Mutations in a nanobody against a DUF2283 domain-containing protein

Target sequence: MFIIRDVDYDDSYLVVDLALTGIEFKFVDGPEEDDELTVILNNKQLQRVVDVLEGRTTKSIGNYIPLPQISEREELDVCNLRSFEQHMLTLERAALGITFTPADKDLLVSFINHYLGR

Starting nanobody, numbered sequentially rather than by an antibody scheme: QVQLVESGGSLVQPGGSLRLSCAASGRTRHLRYMGWFRQAPGKEREFVAAINVDDDSTNYADSAKGRFTLSRDNTKNTVYLQMNSLKPDDTAVYYCAASASWRLLESPEDYNYWGQGTQVTVSS

Predicted starting complex, target first:
Amino acid sequence: MFIIRDVDYDDSYLVVDLALTGIEFKFVDGPEEDDELTVILNNKQLQRVVDVLEGRTTKSIGNYIPLPQISEREELDVCNLRSFEQHMLTLERAALGITFTPADKDLLVSFINHYLGR
Amino acid sequence: QVQLVESGGSLVQPGGSLRLSCAASGRTRHLRYMGWFRQAPGKEREFVAAINVDDDSTNYADSAKGRFTLSRDNTKNTVYLQMNSLKPDDTAVYYCAASASWRLLESPEDYNYWGQGTQVTVSS
Repeated sequence: MFIIRDVDYDDSYLVVDLALTGIEFKFVDGPEEDDELTVILNNKQLQRVVDVLEGRTTKSIGNYIPLPQISEREELDVCNLRSFEQHMLTLERAALGITFTPADKDLLVSFINHYLGR
Repeated sequence: QVQLVESGGSLVQPGGSLRLSCAASGRTRHLRYMGWFRQAPGKEREFVAAINVDDDSTNYADSAKGRFTLSRDNTKNTVYLQMNSLKPDDTAVYYCAASASWRLLESPEDYNYWGQGTQVTVSS
């Protein structure tokens, strides 16, 4: 388990932990934990997150990952900003997101790759 | 945890002009589109215009094209809807809306945040 804190908002963070199957991402936004949502990503979804964060896609934004386990309309958007100087994960329907540093991106990618056996 | 506050709604004569404002406050970093919807009595809320907060590109409903202009103040998270050549059919409550999606969305159900609305009445 580890925590990624938002670069702009001290009380916004992402908790990353192992689940029974997959990796659990808990998005928290603000001091009142009413604005939080937990998603568990499967291997296919996790591989897509890594591919985007490591620049193996043609777009830096709008790399949507459907989350049908949450709802038909929920998607995770994975973004590389400022020429990979900043990264973002956003749950579009819940409007929850985290903006983070390249160092935190490297930790996240390493955690996912270790889980995937890479 | 975004608040949207509209202002500028008023009574105007046909052919007149009006400028609506919408200020966003709170945790706005994840917003991607800000825009306007309107709802006339007995009708469904309909898309008017939206602006992409990254590149300021704008999109208009057919009813607004050529008469309405959407712009943004980058420093204040504020959007403005300049409405010219107003017609009685433009009478409605105008709602500011904001979305965290990088997609342009024209359905009310796809917007995350809403203002309380501002009344625009076009009447002689």

All structures and outcomes here were computed from models of the binding interface, not measured.

1. Arg27Leu/Asp110Leu/Asn112Thr was predicted to bind worse than its parent, the starting nanobody. In CDR1, Arg27 had formed salt bridges with target Asp11 and Asp29. In CDR3, Asp110 had paired with target Arg73 and Arg93, and Asn112 had hydrogen-bonded to the target backbone at Glu92 and Arg93. Leucine could replace neither charge, a plausible cost, though the mutant could not be placed reliably on the target.

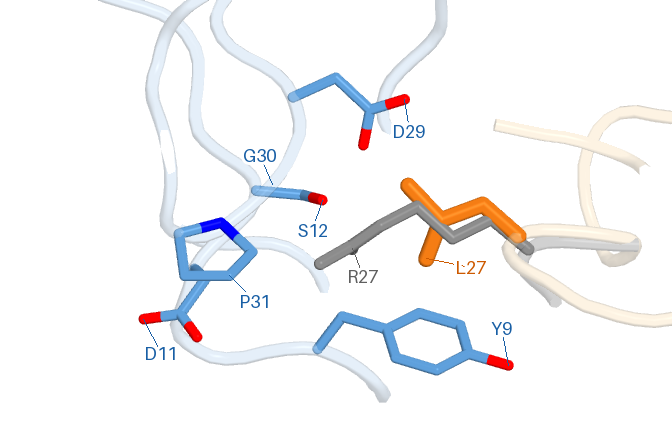
Arg27Leu near target Tyr9, Asp11, Ser12 and Asp29, with the old side chain gray, the new one orange and target residues blue. Only one of the repeated predictions is pictured each time, with dashes for its possible hydrogen bonds; the discussion ignores those that don't recur across predictions.

2. Ser101Leu/Glu109Arg/Asp110Ala, all in CDR3, lowered the predicted affinity. Ser101 had hydrogen-bonded to target Glu92, while Glu109 and Asp110 had both paired with target Arg73. The mutant, whose pose was uncertain, gave up a hydroxyl and two acids and may have set a positive charge against that arginine.

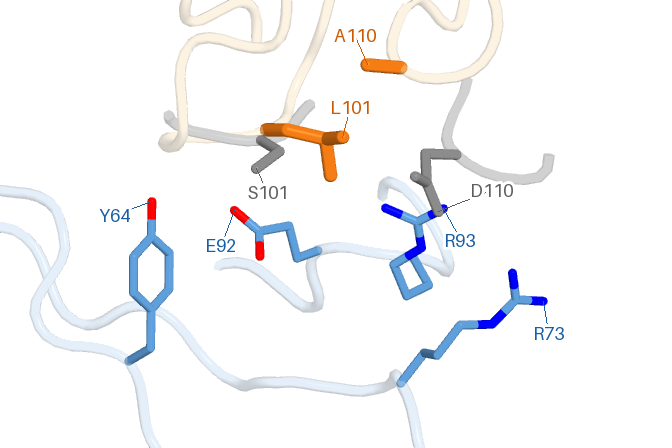
Ser101Leu and Asp110Ala with target Tyr64, Arg73, Glu92 and Arg93.

3. Arg27Leu alone was disfavored by the calculation. Besides its salt bridges, Arg27 had hydrogen-bonded to target Ser12 and rested against target Tyr9. No dependable pose emerged, but leucine's lack of charge and side-chain hydrogen-bond donors probably suited this acidic patch poorly. This mutation could by itself have accounted for the result of mutant 1.

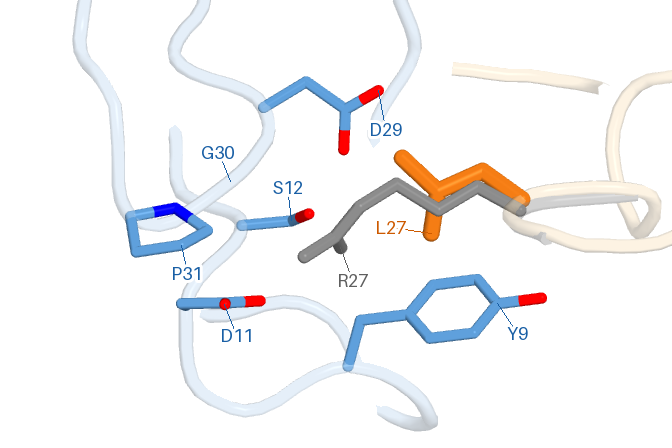
Arg27Leu laid onto the parent's pose, near target Tyr9, Asp11, Ser12 and Asp29.

4. Arg27His/Arg29Ile/Arg103Ile was predicted to bind far worse. In the parent, Arg29 of CDR1 had paired with target Asp8 and hydrogen-bonded to target Thr99, and Arg103 of CDR3 had bridged target Glu75 and Glu92. Removing three arginines from acidic partners likely undermined both loops, and the model settled on no convincing arrangement.

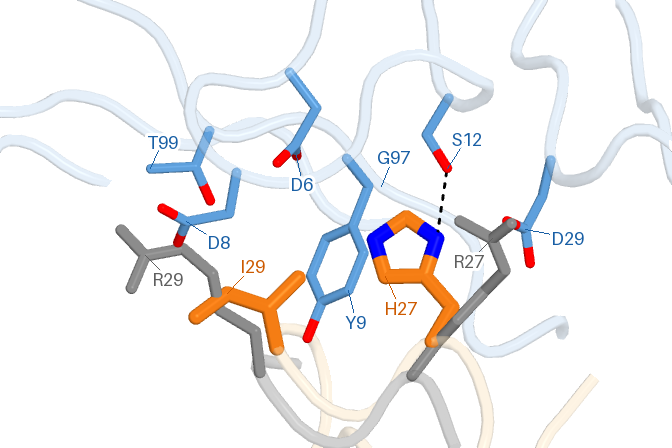
Arg27His and Arg29Ile with target Asp6, Asp8, Tyr9, Ser12, Asp29 and Thr99.

5. Arg27Ser/Arg29Tyr/Ser101Thr was inferior by the score. Serine and tyrosine could offer hydrogen bonds, but not the salt bridges that the two arginines had made to target Asp8, Asp11 and Asp29. Threonine kept a hydroxyl at position 101, although the pose was too doubtful to show whether it still reached target Glu92.

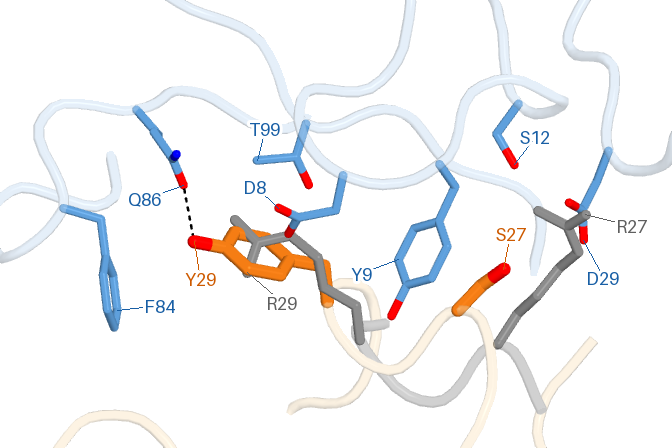
Arg27Ser and Arg29Tyr with target Asp8, Tyr9, Ser12, Asp29 and Thr99.

6. For Arg32Asn/Arg103His/Tyr111Asn, predicted affinity was far lower. Arg32 of CDR1 had lain against target Met88, and Tyr111 of CDR3 had made no consistent contact. Histidine, shorter and mostly neutral, was unlikely to reproduce the salt bridges from Arg103 to target Glu75 and Glu92. Both mutants lacking Arg103 fell sharply, which suggested that it mattered, but each had other mutations and neither had a trustworthy pose.

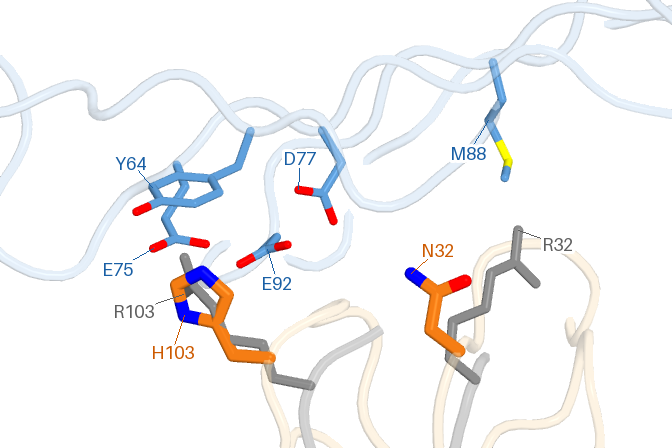
Arg32Asn and Arg103His with target Tyr64, Glu75, Met88 and Glu92.

7. The calculation disfavored Gly26Tyr/Arg29Asn/Asn112Asp. Gly26 of CDR1 had only grazed target Tyr9, and the mutant's placement was too uncertain to reveal any new ring packing. Asn29 lacked the charge that had paired with target Asp8, while Asp112 lacked the amide that had probably donated hydrogen bonds to the target backbone at Glu92 and Arg93.

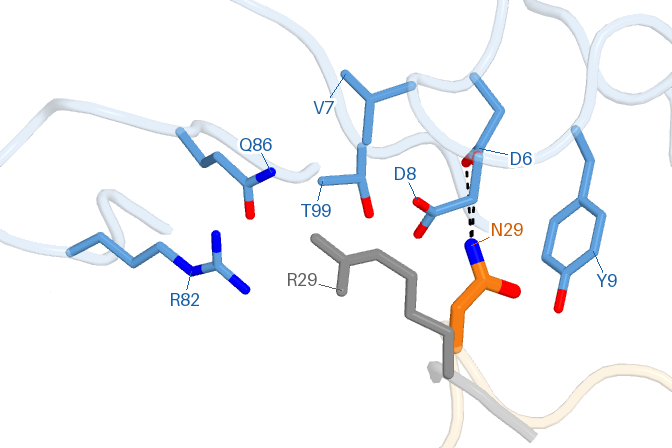
Arg29Asn with target Asp6, Asp8, Tyr9 and Thr99.

8. Arg27Ser/Arg32Gln/Tyr113Arg was predicted to bind worse. It again removed the charge facing target Asp11 and Asp29, and it altered the side chains that had covered target Met88 and Ala95. Arginine at CDR3 position 113 may also have been unwelcome near target Arg93, but no well-defined complex was available to show this.

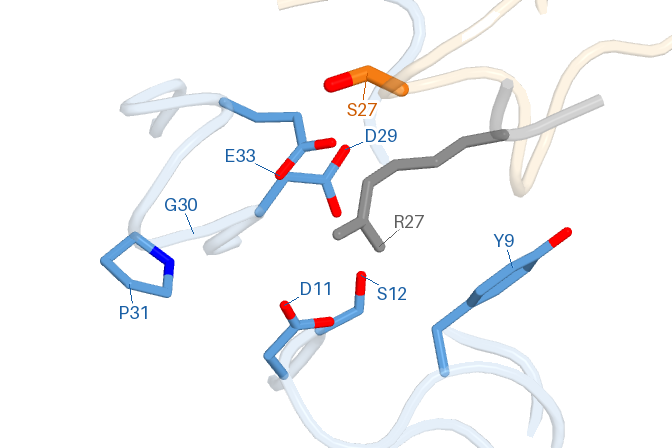
Arg27Ser near target Tyr9, Asp11, Ser12 and Asp29.

9. Arg27Met/Ser101Ala/Glu109Leu was far inferior by the score, and its position on the target was unresolved. Methionine retained much of arginine's length without its charge. The other two mutations removed the groups that had engaged target Glu92 and Arg73, so the decline probably reflected polar losses in both loops.

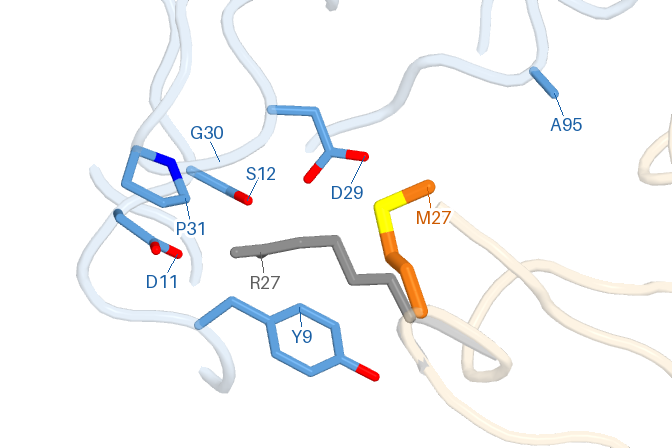
Arg27Met laid onto the parent's pose, near target Tyr9, Asp11, Ser12 and Asp29.

10. His30Arg was predicted to bind far better and became the parent. His30 of CDR1 had touched target Met88 and Gly97 and hydrogen-bonded to the Gly97 backbone. Arginine kept that bond, formed salt bridges with target Asp6 and Asp29, hydrogen-bonded to target Thr99 and lay along target Tyr9, Ala95 and Leu96. Its reach and charge apparently let it join the acidic patch to the neighboring strand. The pose also shifted: binder Arg27 left target Asp11, Ser12 and Asp29 for a salt bridge with target Asp35 and hydrogen bonds to the target backbone at Asp34 and Ala94.

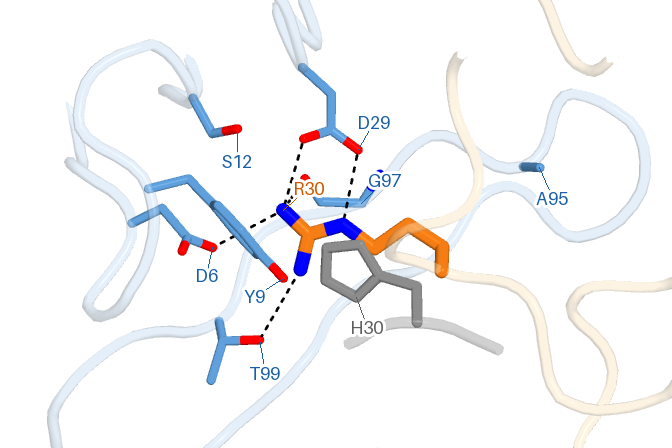
His30Arg with target Asp6, Tyr9, Asp29, Ala95, Gly97 and Thr99.

11. Asp54Lys/Ser99Ala/Tyr113Trp raised the predicted affinity and was carried forward. In CDR2, Lys54 reached target Met88, whereas the aspartate had made no lasting contact. Trp113 gave up the tyrosine's hydrogen bond to the backbone of target Ala94 but covered target Arg93 as well as Ala95. Binder position 99, in CDR3, had no stable contact in either form. Elsewhere, binder Trp102 gained packing on target Leu81 and a backbone hydrogen bond to target Asp77, while binder Arg29 lost a salt bridge to target Asp29. Broader packing may have explained the gain, though no mutation was isolated.

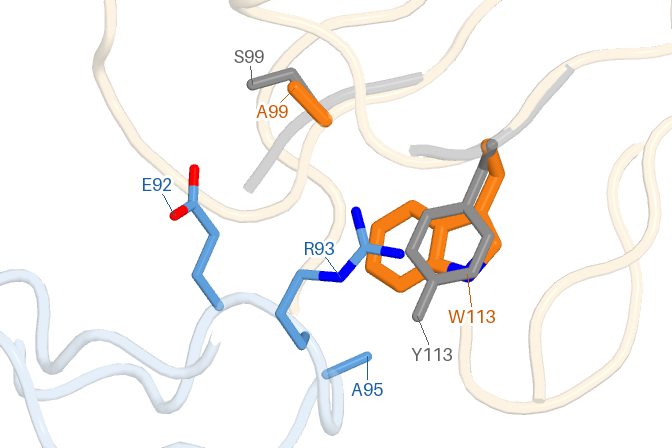
Tyr113Trp and Ser99Ala with target Glu92, Arg93 and Ala95, the parent laid onto the new pose.

12. Arg29His/Arg30Trp/Trp102Val was strongly disfavored by the calculation, which found no credible pose. In the parent, Arg29 had engaged target Asp11 and Ser12, and Arg30 had paired with target Asp6 and Asp29. Trp102 of CDR3 had covered target Ile61, Cys79, Leu81 and Met88. The new rings in CDR1 were poor substitutes for those charges, and valine was probably too small to span the hydrophobic patch.

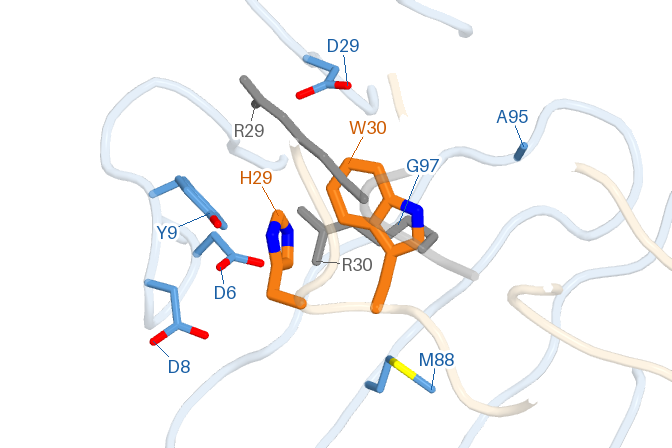
Arg29His and Arg30Trp with target Asp6, Asp8, Tyr9, Asp29 and Gly97.

13. Arg32Lys/Trp102Tyr/Leu104Ser was superior by the score and replaced the parent. Lys32 stayed against target Met88 and added a hydrogen bond to target Thr90. Tyr102 still covered target Ile61 and Cys79, lost contact with Leu81 and Met88, and made backbone hydrogen bonds to target Tyr64 as well as Asp77. Binder Lys54 now touched Leu81, while CDR3 position 104 had no persistent contact before or after. The added hydrogen bonds may have helped, and a smaller aromatic ring at 102 was tolerated in this combination.

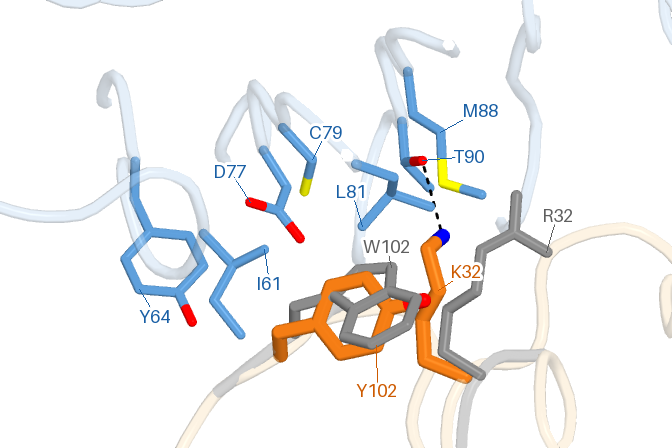
Trp102Tyr and Arg32Lys with target Ile61, Tyr64, Asp77, Cys79, Met88 and Thr90.

14. With Tyr33Ile/Asn52Arg/Asn112Thr, predicted affinity was higher, and all three mutations were kept. Asn112 had by then only brushed target Glu92 and Arg93, whereas threonine packed against both and hydrogen-bonded to Glu92. The backbones of binder Ala100 and Ser101 also gained bonds to Glu92, and Tyr102 reached target Leu81. Lys32 lost its bond to target Thr90, and Lys54 left target Leu81 and Met88. A closer fit around Glu92 was a plausible cause, though positions 33 (CDR1) and 52 (CDR2), neither in regular contact, could have acted indirectly. Asn112Thr had also appeared in mutant 1, where Arg27Leu and the earlier pose may have masked any benefit.

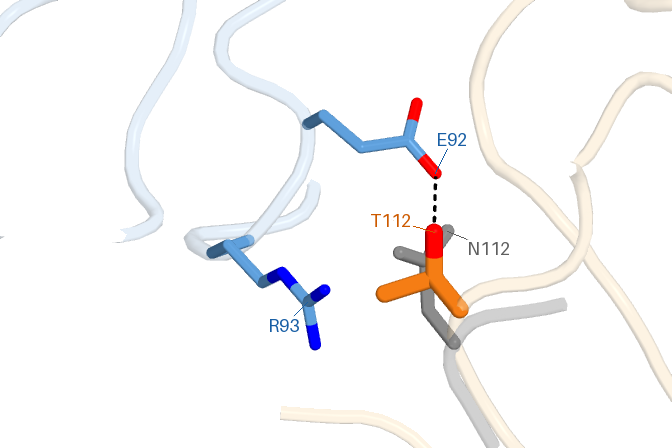
Asn112Thr with target Glu92 and Arg93.

15. Arg29Tyr/Tyr102Phe/Ser104Pro was predicted to bind far worse and could not be positioned with confidence. Replacing Arg29 removed the salt bridge to target Asp11. Phenylalanine kept a ring where Tyr102 had covered target Ile61, Leu81 and Met88, so those contacts suggested no obvious penalty. Ser104 had only skimmed target Ile61, but proline could have distorted the backbone next to binder Arg103.

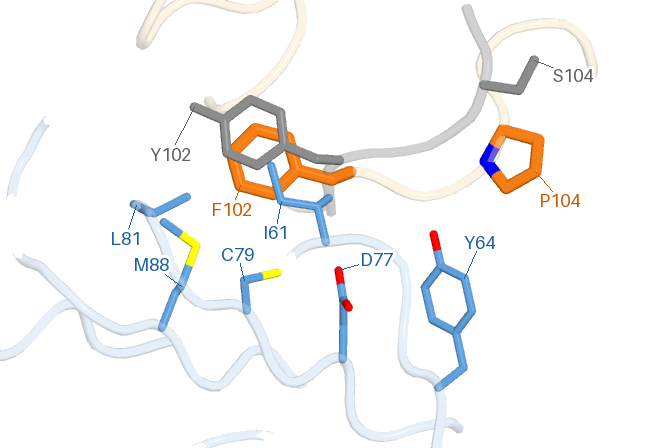
Tyr102Phe and Ser104Pro with target Ile61, Tyr64, Asp77, Leu81 and Met88.

Mutant 14 was the best design overall, with a confidently modelled interface and a predicted affinity far above that of the starting nanobody. It carried His30Arg/Arg32Lys/Tyr33Ile/Asn52Arg/Asp54Lys/Ser99Ala/Trp102Tyr/Leu104Ser/Asn112Thr/Tyr113Trp.

Its sequence: QVQLVESGGSLVQPGGSLRLSCAASGRTRRLKIMGWFRQAPGKEREFVAAIRVKDDSTNYADSAKGRFTLSRDNTKNTVYLQMNSLKPDDTAVYYCAAAASYRSLESPEDYTWWGQGTQVTVSS

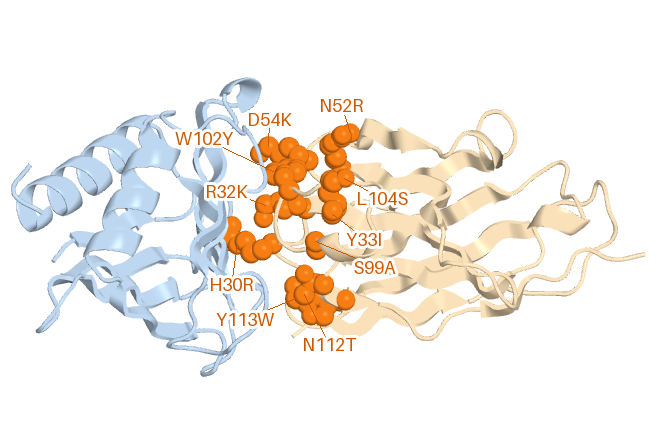
The whole final complex, with the target pale blue, the binder pale orange and side chains that differ from the start as orange spheres.

The predictions favored long, positively charged side chains facing the target's acidic loops. In the final model, binder Arg27 paired with target Asp35, Arg29 with Asp11, Arg30 with Asp6 and Asp29, and Arg103 with Glu75 and Glu92. The evidence was firmest at 27 and 30, where single mutations were tested.

In CDR3, the favored designs had an aromatic ring at 102 over target Ile61, Leu81 and Met88, and tryptophan at 113 against target Arg93 and Ala95. Small hydroxyl side chains at 101 and 112 hydrogen-bonded to target Glu92. At the edges, binder Lys32 lay on target Met88, and Lys54 ended up against target Phe84 and Gln86. These preferences all came from combined mutations, and the acids at binder 109 and 110 no longer featured in the final interface.

The predictions argued most consistently against replacing binder Arg27, Arg29, Arg30 or Arg103, since every mutant that did so was disfavored, whether the substitute was hydrophobic, aromatic or polar. Valine at 102 and proline at 104 were also suspect, though each appeared only alongside the loss of an interface arginine.